The target is ribosomal RNA large subunit methyltransferase H from Bacteroidota.

Target sequence: MYVYLEQYWKPGLNKPVMKLSIVQVGKTDSRYLNEGLSLYYSRIRKMITLEIITVNTSRDSANKPWAVRKNEEADKIAEQFKKGDIIVLLDEAGEQMDSRSFASFIQKMMNTGPRRIVFIIGGSFGINDELKKSANRIIALSRMTFSHQMVRLLFAEQLYRAFTILKGIPYHHD

Starting binder sequence: HKKTEEEIKAEYKKKYEEVANQSKSPELKKYLLKLGDEVLAKAAGDNLKMILGTVLRFMILMVEEHNK

Structure prediction before any mutation:
Amino acid sequence: MYVYLEQYWKPGLNKPVMKLSIVQVGKTDSRYLNEGLSLYYSRIRKMITLEIITVNTSRDSANKPWAVRKNEEADKIAEQFKKGDIIVLLDEAGEQMDSRSFASFIQKMMNTGPRRIVFIIGGSFGINDELKKSANRIIALSRMTFSHQMVRLLFAEQLYRAFTILKGIPYHHD
Amino acid sequence: HKKTEEEIKAEYKKKYEEVANQSKSPELKKYLLKLGDEVLAKAAGDNLKMILGTVLRFMILMVEEHNK
């Protein structure tokens, strides 16, 4: 069963083009993970514009205390924000959703008509409190702590799955 | 009667091995089995099937791509 709003995908509707952005810290460091992510992103891009934004901290950051590196990562992430963005932060303390609830959540955000919905995957040091305060929503894939590289995989598949639910494409089973 | 967490993990372990064994690439097979073991060790709780299923679908995708 699925919920579907055709006005975002129908030709001839005079609506702004909306995109999804994923902001992540550092390059994906596994060849196979990077390949799999690229394939999922390609599938999503058939349904909606998707932008992957990778931020990097300087080499100097590797020699600094953990808290300083955490704040530098957060600052680099925040530099990507634009006026009118809906900011969704992925954090294990956030709101957990099943796949249908996540699809509904995306649909509700899209219905407000933003130019961009920005999903944030933090780096190895996590996210700081300032970034949490900037987020419109904080969601969790799991209460279990996964590496930020693994979170990319889990999120990419869940995002694809959410769009298959919204489009009525047979993929998700309850 | 609901399956236990241990039963679910055992089912997915078999599925991971079956899919990884289809790889024509020994390097990919080794990577996927290591990934599967790591996920089986860490996954727990209400979203267990979601996590294990996501990794299974990734394995299928990768094997299909590399077997071309």
């Amino acid at each position: 069963m699925y919920v579907y709003l055709e006005q975002y995908w129908k030709p001839g509707l005079n609506k702004p083009v909306m995109k999804l952005s994923i902001v992540q810290v550092g390059k994906t460091d596994s060849r196979y993970l990077n390949e799999g992510l690229s394939l999922y992103y390609s599938r999503i891009r058939k349904m909606i514009t998707l932008e992957i934004i990778t931020v990097n901290t300087s080499r100097d950051s590797a020699n600094k205390p953990w808290a300083v590196r955490k704040n530098e990562e957060a600052d680099k992430i925040a530099e990507q924000f634009k006026k009118g963005d809906i900011i969704v932060l992925l954090d294990e303390a956030g709101e957990q959703m099943d796949s249908r609830s996540f699809a509904s959540f995306i649909q509700k955000m899209m219905n407000t008509g933003p130019r961009r919905i920005v999903f944030i995957i933090g780096g190895s040091f996590g996210i700081n409190d300032e970034l949490k305060k900037s987020a419109n929503r904080i969601i969790a894939l799991s209460r279990m702590t996964f590496s930020h590289q693994m979170v990319r995989l889990l999120f990419a598949e869940q995002l694809y799955r959410a769009f298959t639910i919204l489009k009525g494409i047979p993929y998700h089973h309850d | 009667h609901k399956k236990t967490e241990e039963e679910i993990k055992a089912e997915y372990k078999k599925k991971y091995e079956e899919v990884a064994n289809q790889s024509k690439s020994p390097e990919l097979k080794k990577y996927l089995l290591k990934l599967g073991d790591e996920v089986l060790a860490k996954a727990a709780g209400d979203n267990l099937k979601m996590i294990l299923g996501t990794v299974l679908r990734f394995m299928i995708l990768m094997v299909e791509e590399h077997n071309k």

All structures and binding effects described here are predicted by computer, not measured in a laboratory.

## Mutant 1: position 66

Which binds the target more strongly, the binder with His66→Ser or the template (the best design so far, here the starting binder)?

Result: Neither; the two are predicted to be about equivalent, so the template stays. Near the end of binder helix 3, His66 rests against target Tyr32 and hydrogen-bonds to target Glu35. The shorter serine keeps no lasting contact with the target, which suggests that these interactions add little.

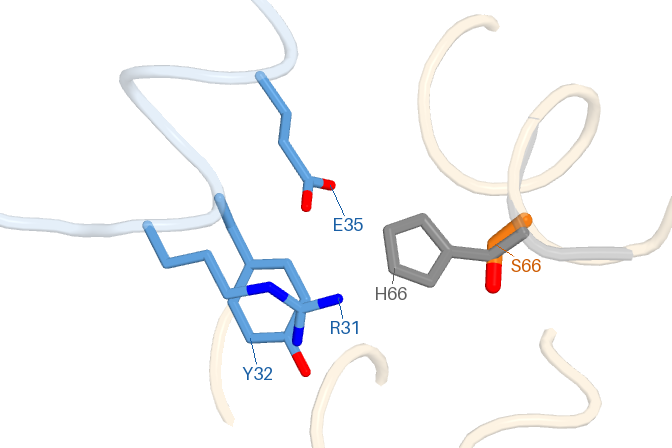
His66→Ser beside target Arg31, Tyr32 and Glu35, with the old side chain gray, the new one orange and the target's residues blue. Only one of the repeated predictions is pictured each time, with dashes for its possible hydrogen bonds; the discussion ignores those that don't recur across predictions.

## Mutant 2: positions 27 and 57

Does pairing Glu27→Leu with Arg57→Phe affect how the binder binds the target?

Result: It seems to: predicted binding weakens sharply, and neither mutation is kept. In the template, Glu27 on helix 2 touches and hydrogen-bonds to target Tyr32. Arg57 on helix 3 lies against target Tyr171, close to the like charge of target Arg161. Both replacements are hydrophobic, but the mutant cannot be placed reliably on the target, so its contacts offer no explanation.

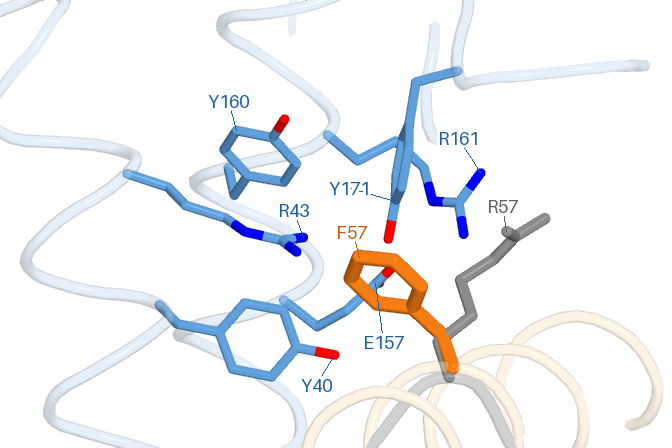
Arg57→Phe, with the mutant overlaid on the template's pose, near target Glu157, Arg161 and Tyr171.

## Mutant 3: positions 39 and 65

Compared with the template, does a binder carrying Val39→Phe and Glu65→Tyr bind more tightly?

Result: Yes, it is predicted to, and it becomes the template. Val39 on helix 2 only grazes target Met150, whereas phenylalanine reaches target Phe146, Met150 and Leu154, a hydrophobic patch well suited to an aromatic ring. On helix 3, Tyr65 keeps the glutamate's contact with target Leu39 and adds target Glu35. Binder Lys42 also settles against target Met150. Added packing probably explains the gain, though either mutation could be responsible.

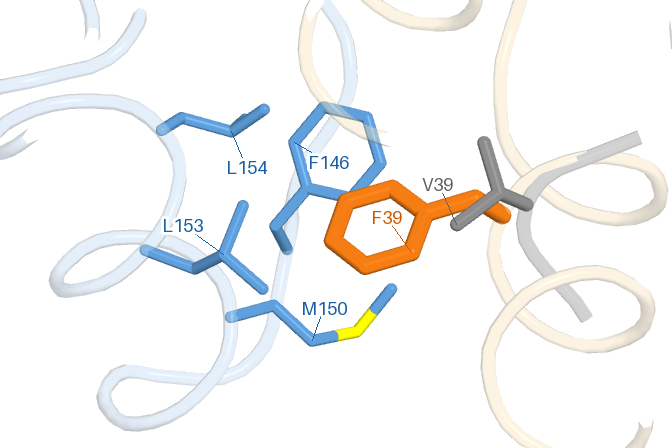
Val39→Phe among target Phe146, Met150, Leu153 and Leu154.

## Mutant 4: positions 57 and 62

Should Arg57→Phe with Met62→Lys be a priority when choosing binders to make?

Result: No; predicted binding falls steeply, and the template stands. Met62 on helix 3 lies against target Tyr32 and Glu35, and lysine brings a charge to that packed position. Again no reliable pose emerges. Arg57→Phe is common to this mutant and mutant 2, which makes it the natural suspect, but it is never tested alone.

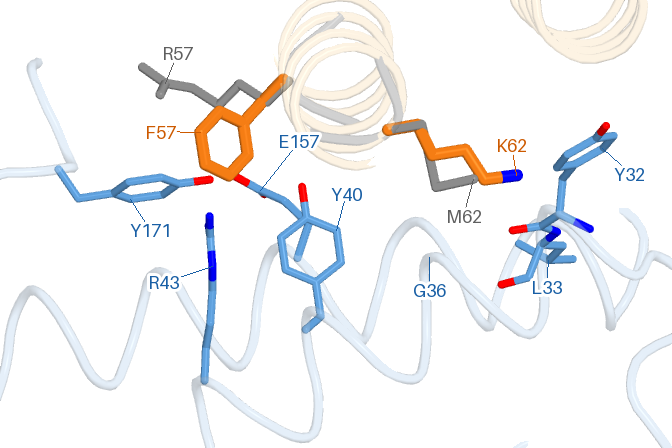
Met62→Lys and Arg57→Phe, with the mutant overlaid on the template's pose, near target Tyr32, Tyr40, Glu157 and Tyr171.

## Mutant 5: positions 39 and 47

How does a mutant with Phe39→Val and Asn47→Thr rank against the template?

Result: They look equivalent in predicted binding, so the template is unchanged. Returning to valine gives up the ring's contacts with target Phe146, Met150 and Leu154. In the loop before helix 3, Asn47 hydrogen-bonds to the backbone of target Leu141; threonine instead touches target Gln96 and Ser142 and hydrogen-bonds to the latter. Binder Asp46 also gains a hydrogen bond to target Gln96. The loop may compensate for the lost ring, or the ring may matter less than its contacts suggest.

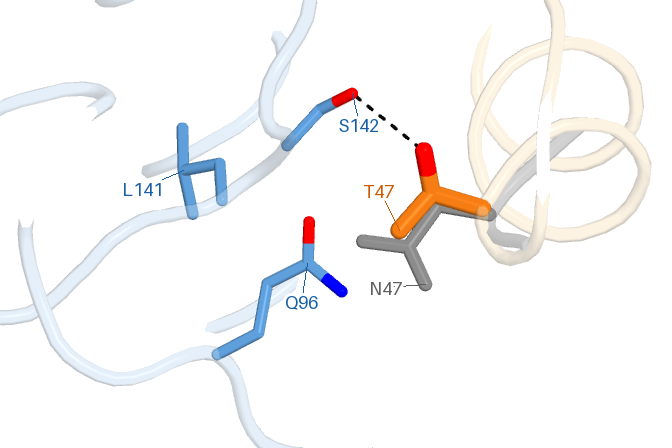
Asn47→Thr beside target Gln96, Leu141 and Ser142.

## Mutant 6: positions 39 and 65

Do Phe39→Val and Tyr65→Asp together change binding?

Result: They appear to: predicted binding weakens, and both are set aside. Val39 merely brushes target Met150, while Asp65 keeps target Leu39 but loses target Glu35, whose negative charge it shares. Binder Lys42 and Phe58 lose contact with target Met150 and Leu33, respectively. This nearly reverses mutant 3 and supports the value of the two rings as a pair.

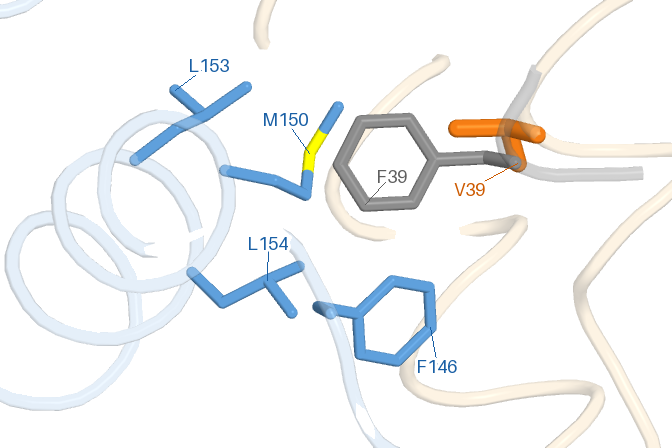
Phe39→Val facing target Phe146, Met150, Leu153 and Leu154.

## Mutant 7: positions 35 and 44

Which binds more tightly, the template or a mutant with Leu35→Phe and Ala44→Gly?

Result: Neither; the predictions are about level, and the template remains. Leu35 on helix 2 scarcely reaches target Leu153, whereas phenylalanine packs against both it and target Leu33. However, binder Phe58 loses target Leu33, so one ring may simply take over from another. In the loop, Ala44 rests on target Met144, and glycine only skims that residue and target Ser142.

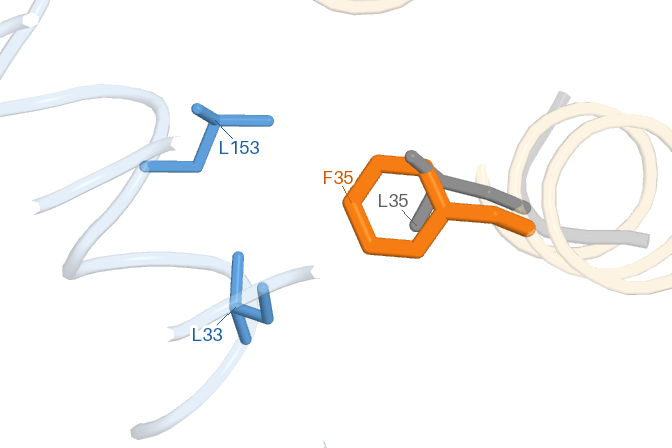
Leu35→Phe beside target Leu33 and Leu153.

## Mutant 8: positions 31 and 44

Is a binder with Tyr31→Met and Ala44→Ile worth prioritizing?

Result: No; binding is expected to fall, so it is not carried forward. Tyr31 on helix 2 lies against target Ser30 and Tyr32, and methionine retains only the latter. Ile44 touches target Met144 as alanine does, gaining no new partner, and binder Lys42 loses target Met150. Either the missing ring or a branched side chain in the loop could account for the decline.

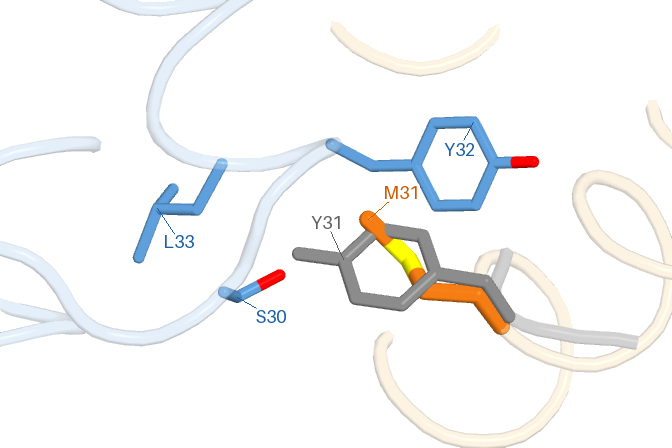
Tyr31→Met near target Ser30, Tyr32 and Leu33.

## Mutant 9: position 61

Ranked against the template, is Leu61→Asp the stronger or the weaker binder?

Result: Neither; predicted binding is about the same, and leucine stays. Leu61 on helix 3 packs against target Leu39 and Tyr40. Aspartate trades this for a hydrogen bond to target Tyr40 and a salt bridge with target Arg43. Elsewhere, binder Leu35 and Ile51 gain hydrophobic contacts, while binder Glu27 loses a salt bridge with target Arg31. The site seems to accept either nonpolar packing or a complementary charge.

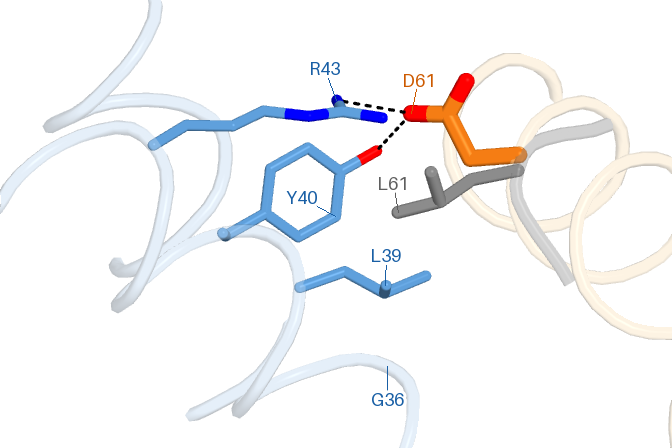
Leu61→Asp beside target Leu39, Tyr40 and Arg43.

## Mutant 10: positions 27 and 61

Does Glu27→Arg combined with Leu61→Trp make a difference to binding?

Result: It seems to: modelled binding drops a long way, and the template is retained. Binder Glu27 forms a salt bridge with target Arg31 and a hydrogen bond to target Tyr32. Arginine loses both and reverses the charge near target Arg31. Trp61 keeps the leucine's partners and adds target Arg43 and Tyr160, so a longer contact list is no guarantee. Charge repulsion, excess bulk or both may be at work.

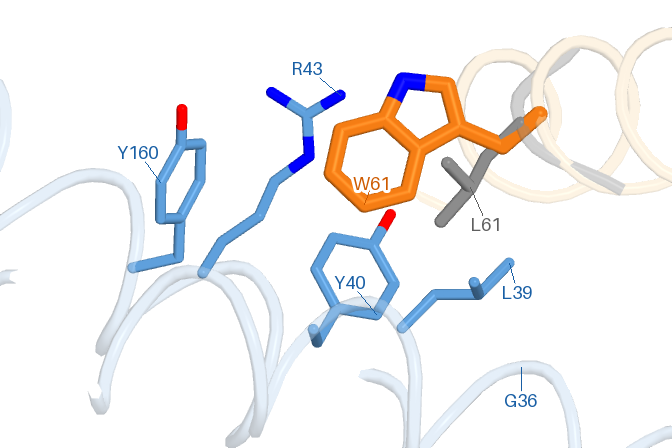
Leu61→Trp among target Leu39, Tyr40, Arg43 and Tyr160.

## Mutant 11: positions 38 and 58

Between the template and a mutant with Glu38→Ala and Phe58→Tyr, which holds the target more tightly?

Result: Neither, according to the predictions, so nothing is adopted. Position 38 on helix 2 hardly touches target Met150 with either side chain. On helix 3, Tyr58 preserves the ring's packing against target Gly36 and Leu153, losing target Leu33 but hydrogen-bonding to the backbone of target Tyr32. The added hydroxyl is probably tolerated because it finds a partner.

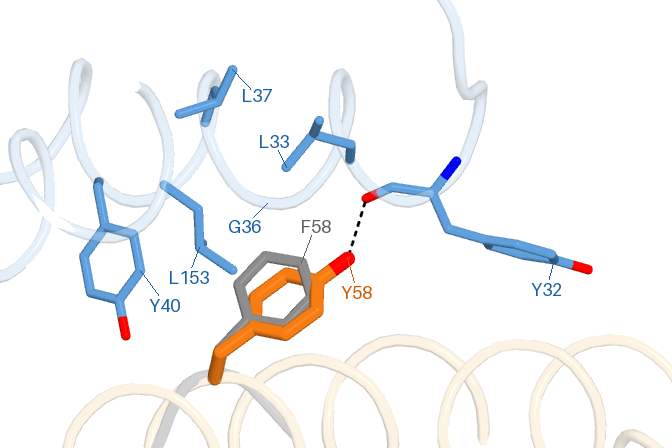
Phe58→Tyr near target Tyr32, Leu33, Gly36 and Leu153.

## Mutant 12: position 42

Should Lys42→Arg move up the list of binders to make?

Result: There is no particular reason; predicted binding is essentially unchanged, and lysine stays. At this helix 2 position, both residues lie against target Phe146 and Met150. Their long hydrocarbon stems probably do the packing, leaving the type of charged tip unimportant.

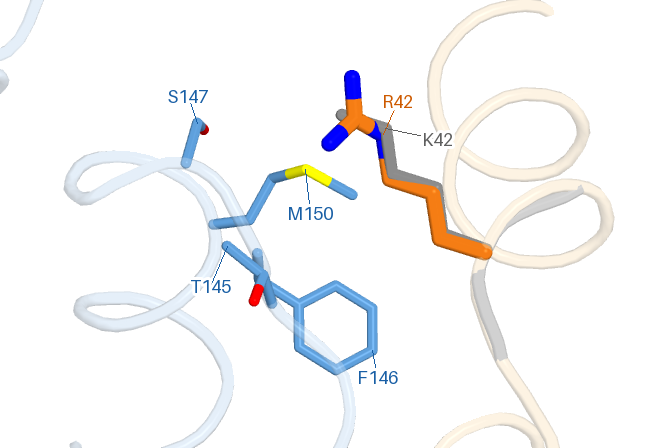
Lys42→Arg beside target Phe146 and Met150.

## Mutant 13: positions 31 and 35

Which ranks as the stronger binder, the template or a mutant with Tyr31→His and Leu35→His?

Result: The template, by a wide predicted margin, so it stays. His31 keeps target Tyr32 but loses target Ser30. His35 gives up the leucine's light touch on target Leu153, and binder Phe58 loses target Leu33. These changes seem small for so large a drop. Histidine may be too polar for the leucine-rich surroundings of position 35, where phenylalanine is tolerated.

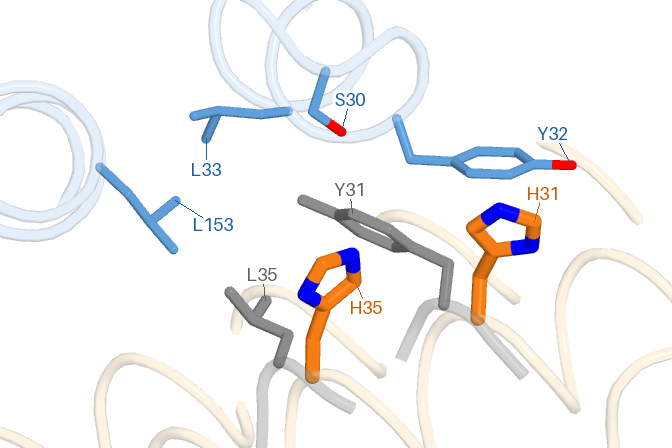
Tyr31→His and Leu35→His near target Ser30, Tyr32, Leu33 and Leu153.

## Mutant 14: positions 31 and 39

Is binding affected by Tyr31→His together with Phe39→Tyr?

Result: Apparently so: predicted binding weakens, and the pair is dropped. His31 again touches only target Tyr32. Tyr39 keeps target Met150 and Leu154, adds target Leu153 and hydrogen-bonds to the backbone of target Met150, but loses target Phe146. The recurring loss of binder Tyr31 may be the cause, though a hydroxyl in the hydrophobic patch could also be costly.

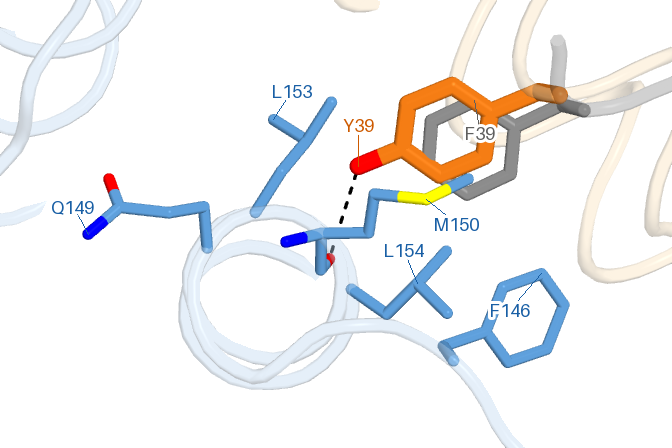
Phe39→Tyr among target Phe146, Met150, Leu153 and Leu154.

## Mutant 15: positions 44 and 50

Compare the template with a mutant carrying Ala44→Gly and Met50→Gln: which binds more tightly?

Result: The mutant is predicted to, and it becomes the template. Both positions actually loosen their contacts. Gly44 only skims target Ser142 and Met144, and Gln50 on helix 3 just reaches target Ser99 and Gln158, the latter a packing partner of the methionine.

The gain may arise elsewhere. Binder Tyr31 hydrogen-bonds to the backbone of target Leu33, binder Asp46 hydrogen-bonds to target Gln96, and binder Leu35 packs against target Leu153, although binder Ile51 loses target Phe146. Gly44 brings no net benefit in mutant 7, which hints at Gln50 without isolating it.

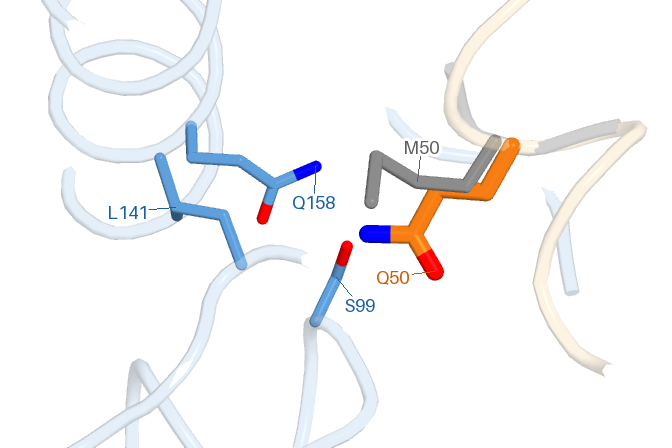
Met50→Gln near target Ser99, Leu141 and Gln158.

## Mutant 16: position 54

Does Thr54→Ser deserve priority among binders to make?

Result: Yes; predicted binding rises, and this mutant is the new template. Thr54 on helix 3 touches target Leu154 and Glu157 and hydrogen-bonds to the glutamate. Serine gives up target Leu154 but hydrogen-bonds to both target Glu157 and Gln158. Binder Asn47 and Gln50 now pack against target Gln96 and Gln158, respectively, and the backbone of binder Arg57 hydrogen-bonds to target Tyr40. Removing a methyl group may let the helix seat more closely on this polar surface.

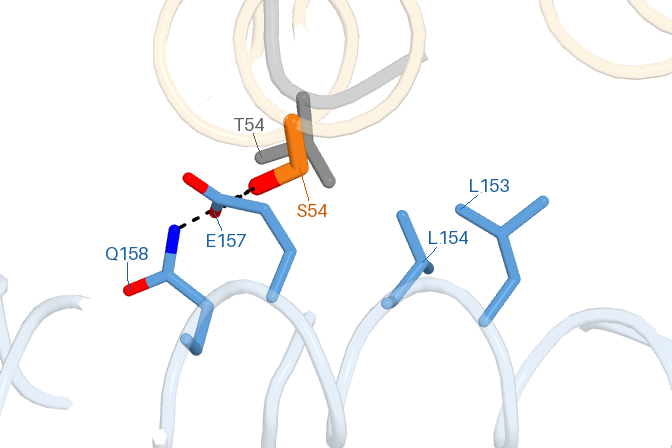
Thr54→Ser beside target Leu154, Glu157 and Gln158.

## Mutant 17: positions 31 and 61

Where does a mutant with Tyr31→Ala and Leu61→Trp rank against the template?

Result: Far below it in predicted binding, so the template holds. Ala31 still touches target Tyr32, but with much less surface to offer. Trp61 leaves target Leu39 and spreads across target Tyr40, Arg43, Tyr160 and Tyr171. Binder Leu35, Asn47 and Ile51 lose contact with target Leu153, Gln96 and Ser142, respectively, suggesting that the binder sits differently. Both positions are also altered in earlier weakened mutants, so neither can take the blame alone.

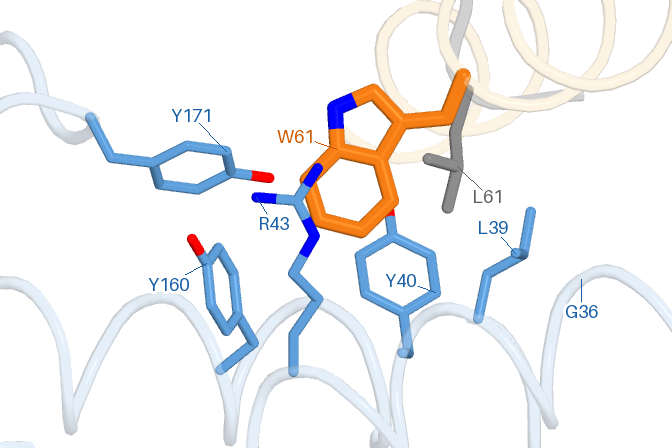
Leu61→Trp among target Leu39, Tyr40, Arg43, Tyr160 and Tyr171.

## What the predictions favor

The best design is mutant 16, which carries Val39→Phe, Ala44→Gly, Met50→Gln, Thr54→Ser and Glu65→Tyr. It is predicted to bind far better than the starting binder, with a confidently modelled interface.

Final binder sequence: HKKTEEEIKAEYKKKYEEVANQSKSPELKKYLLKLGDEFLAKAGGDNLKQILGSVLRFMILMVEYHNK

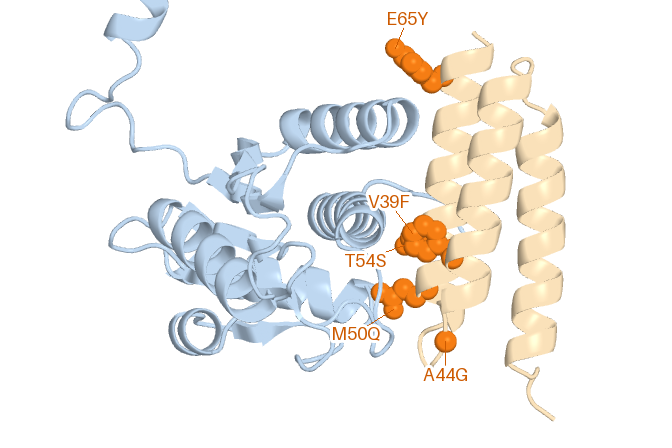
The whole final complex, with the target pale blue, the binder pale orange and side chains that differ from the start shown as orange spheres.

The predictions favor nonpolar side chains over the target's Phe146, Met150, Leu153 and Leu154, supplied by binder Leu35, Phe39, Ile51, Phe58 and the stem of Lys42. They also favor Tyr65 against target Leu39, though its benefit is seen only together with Phe39. Target Tyr32 is surrounded by binder Glu27, Leu28, Tyr31, Met62 and His66, of which the histidine appears dispensable.

The polar surface favors compact hydrogen-bonding partners. Binder Ser54, facing target Glu157 and Gln158, is the only gain traced to a single mutation. Binder Gln50 also bonds to target Gln158, while Asp46 and Asn47, in the loop with Gly44, engage target Gln96 and Leu141. There is latitude for arginine at binder position 42, tyrosine at 58 and aspartate at 61.

The predictions argue against replacing binder Glu27, Tyr31 or Arg57, and against histidine at 35, tryptophan at 61, lysine at 62 or aspartate at 65. Each of these warnings comes from paired mutations, with the strongest suspicion falling on those that recur: losing Glu27 or Tyr31, Arg57→Phe and Leu61→Trp.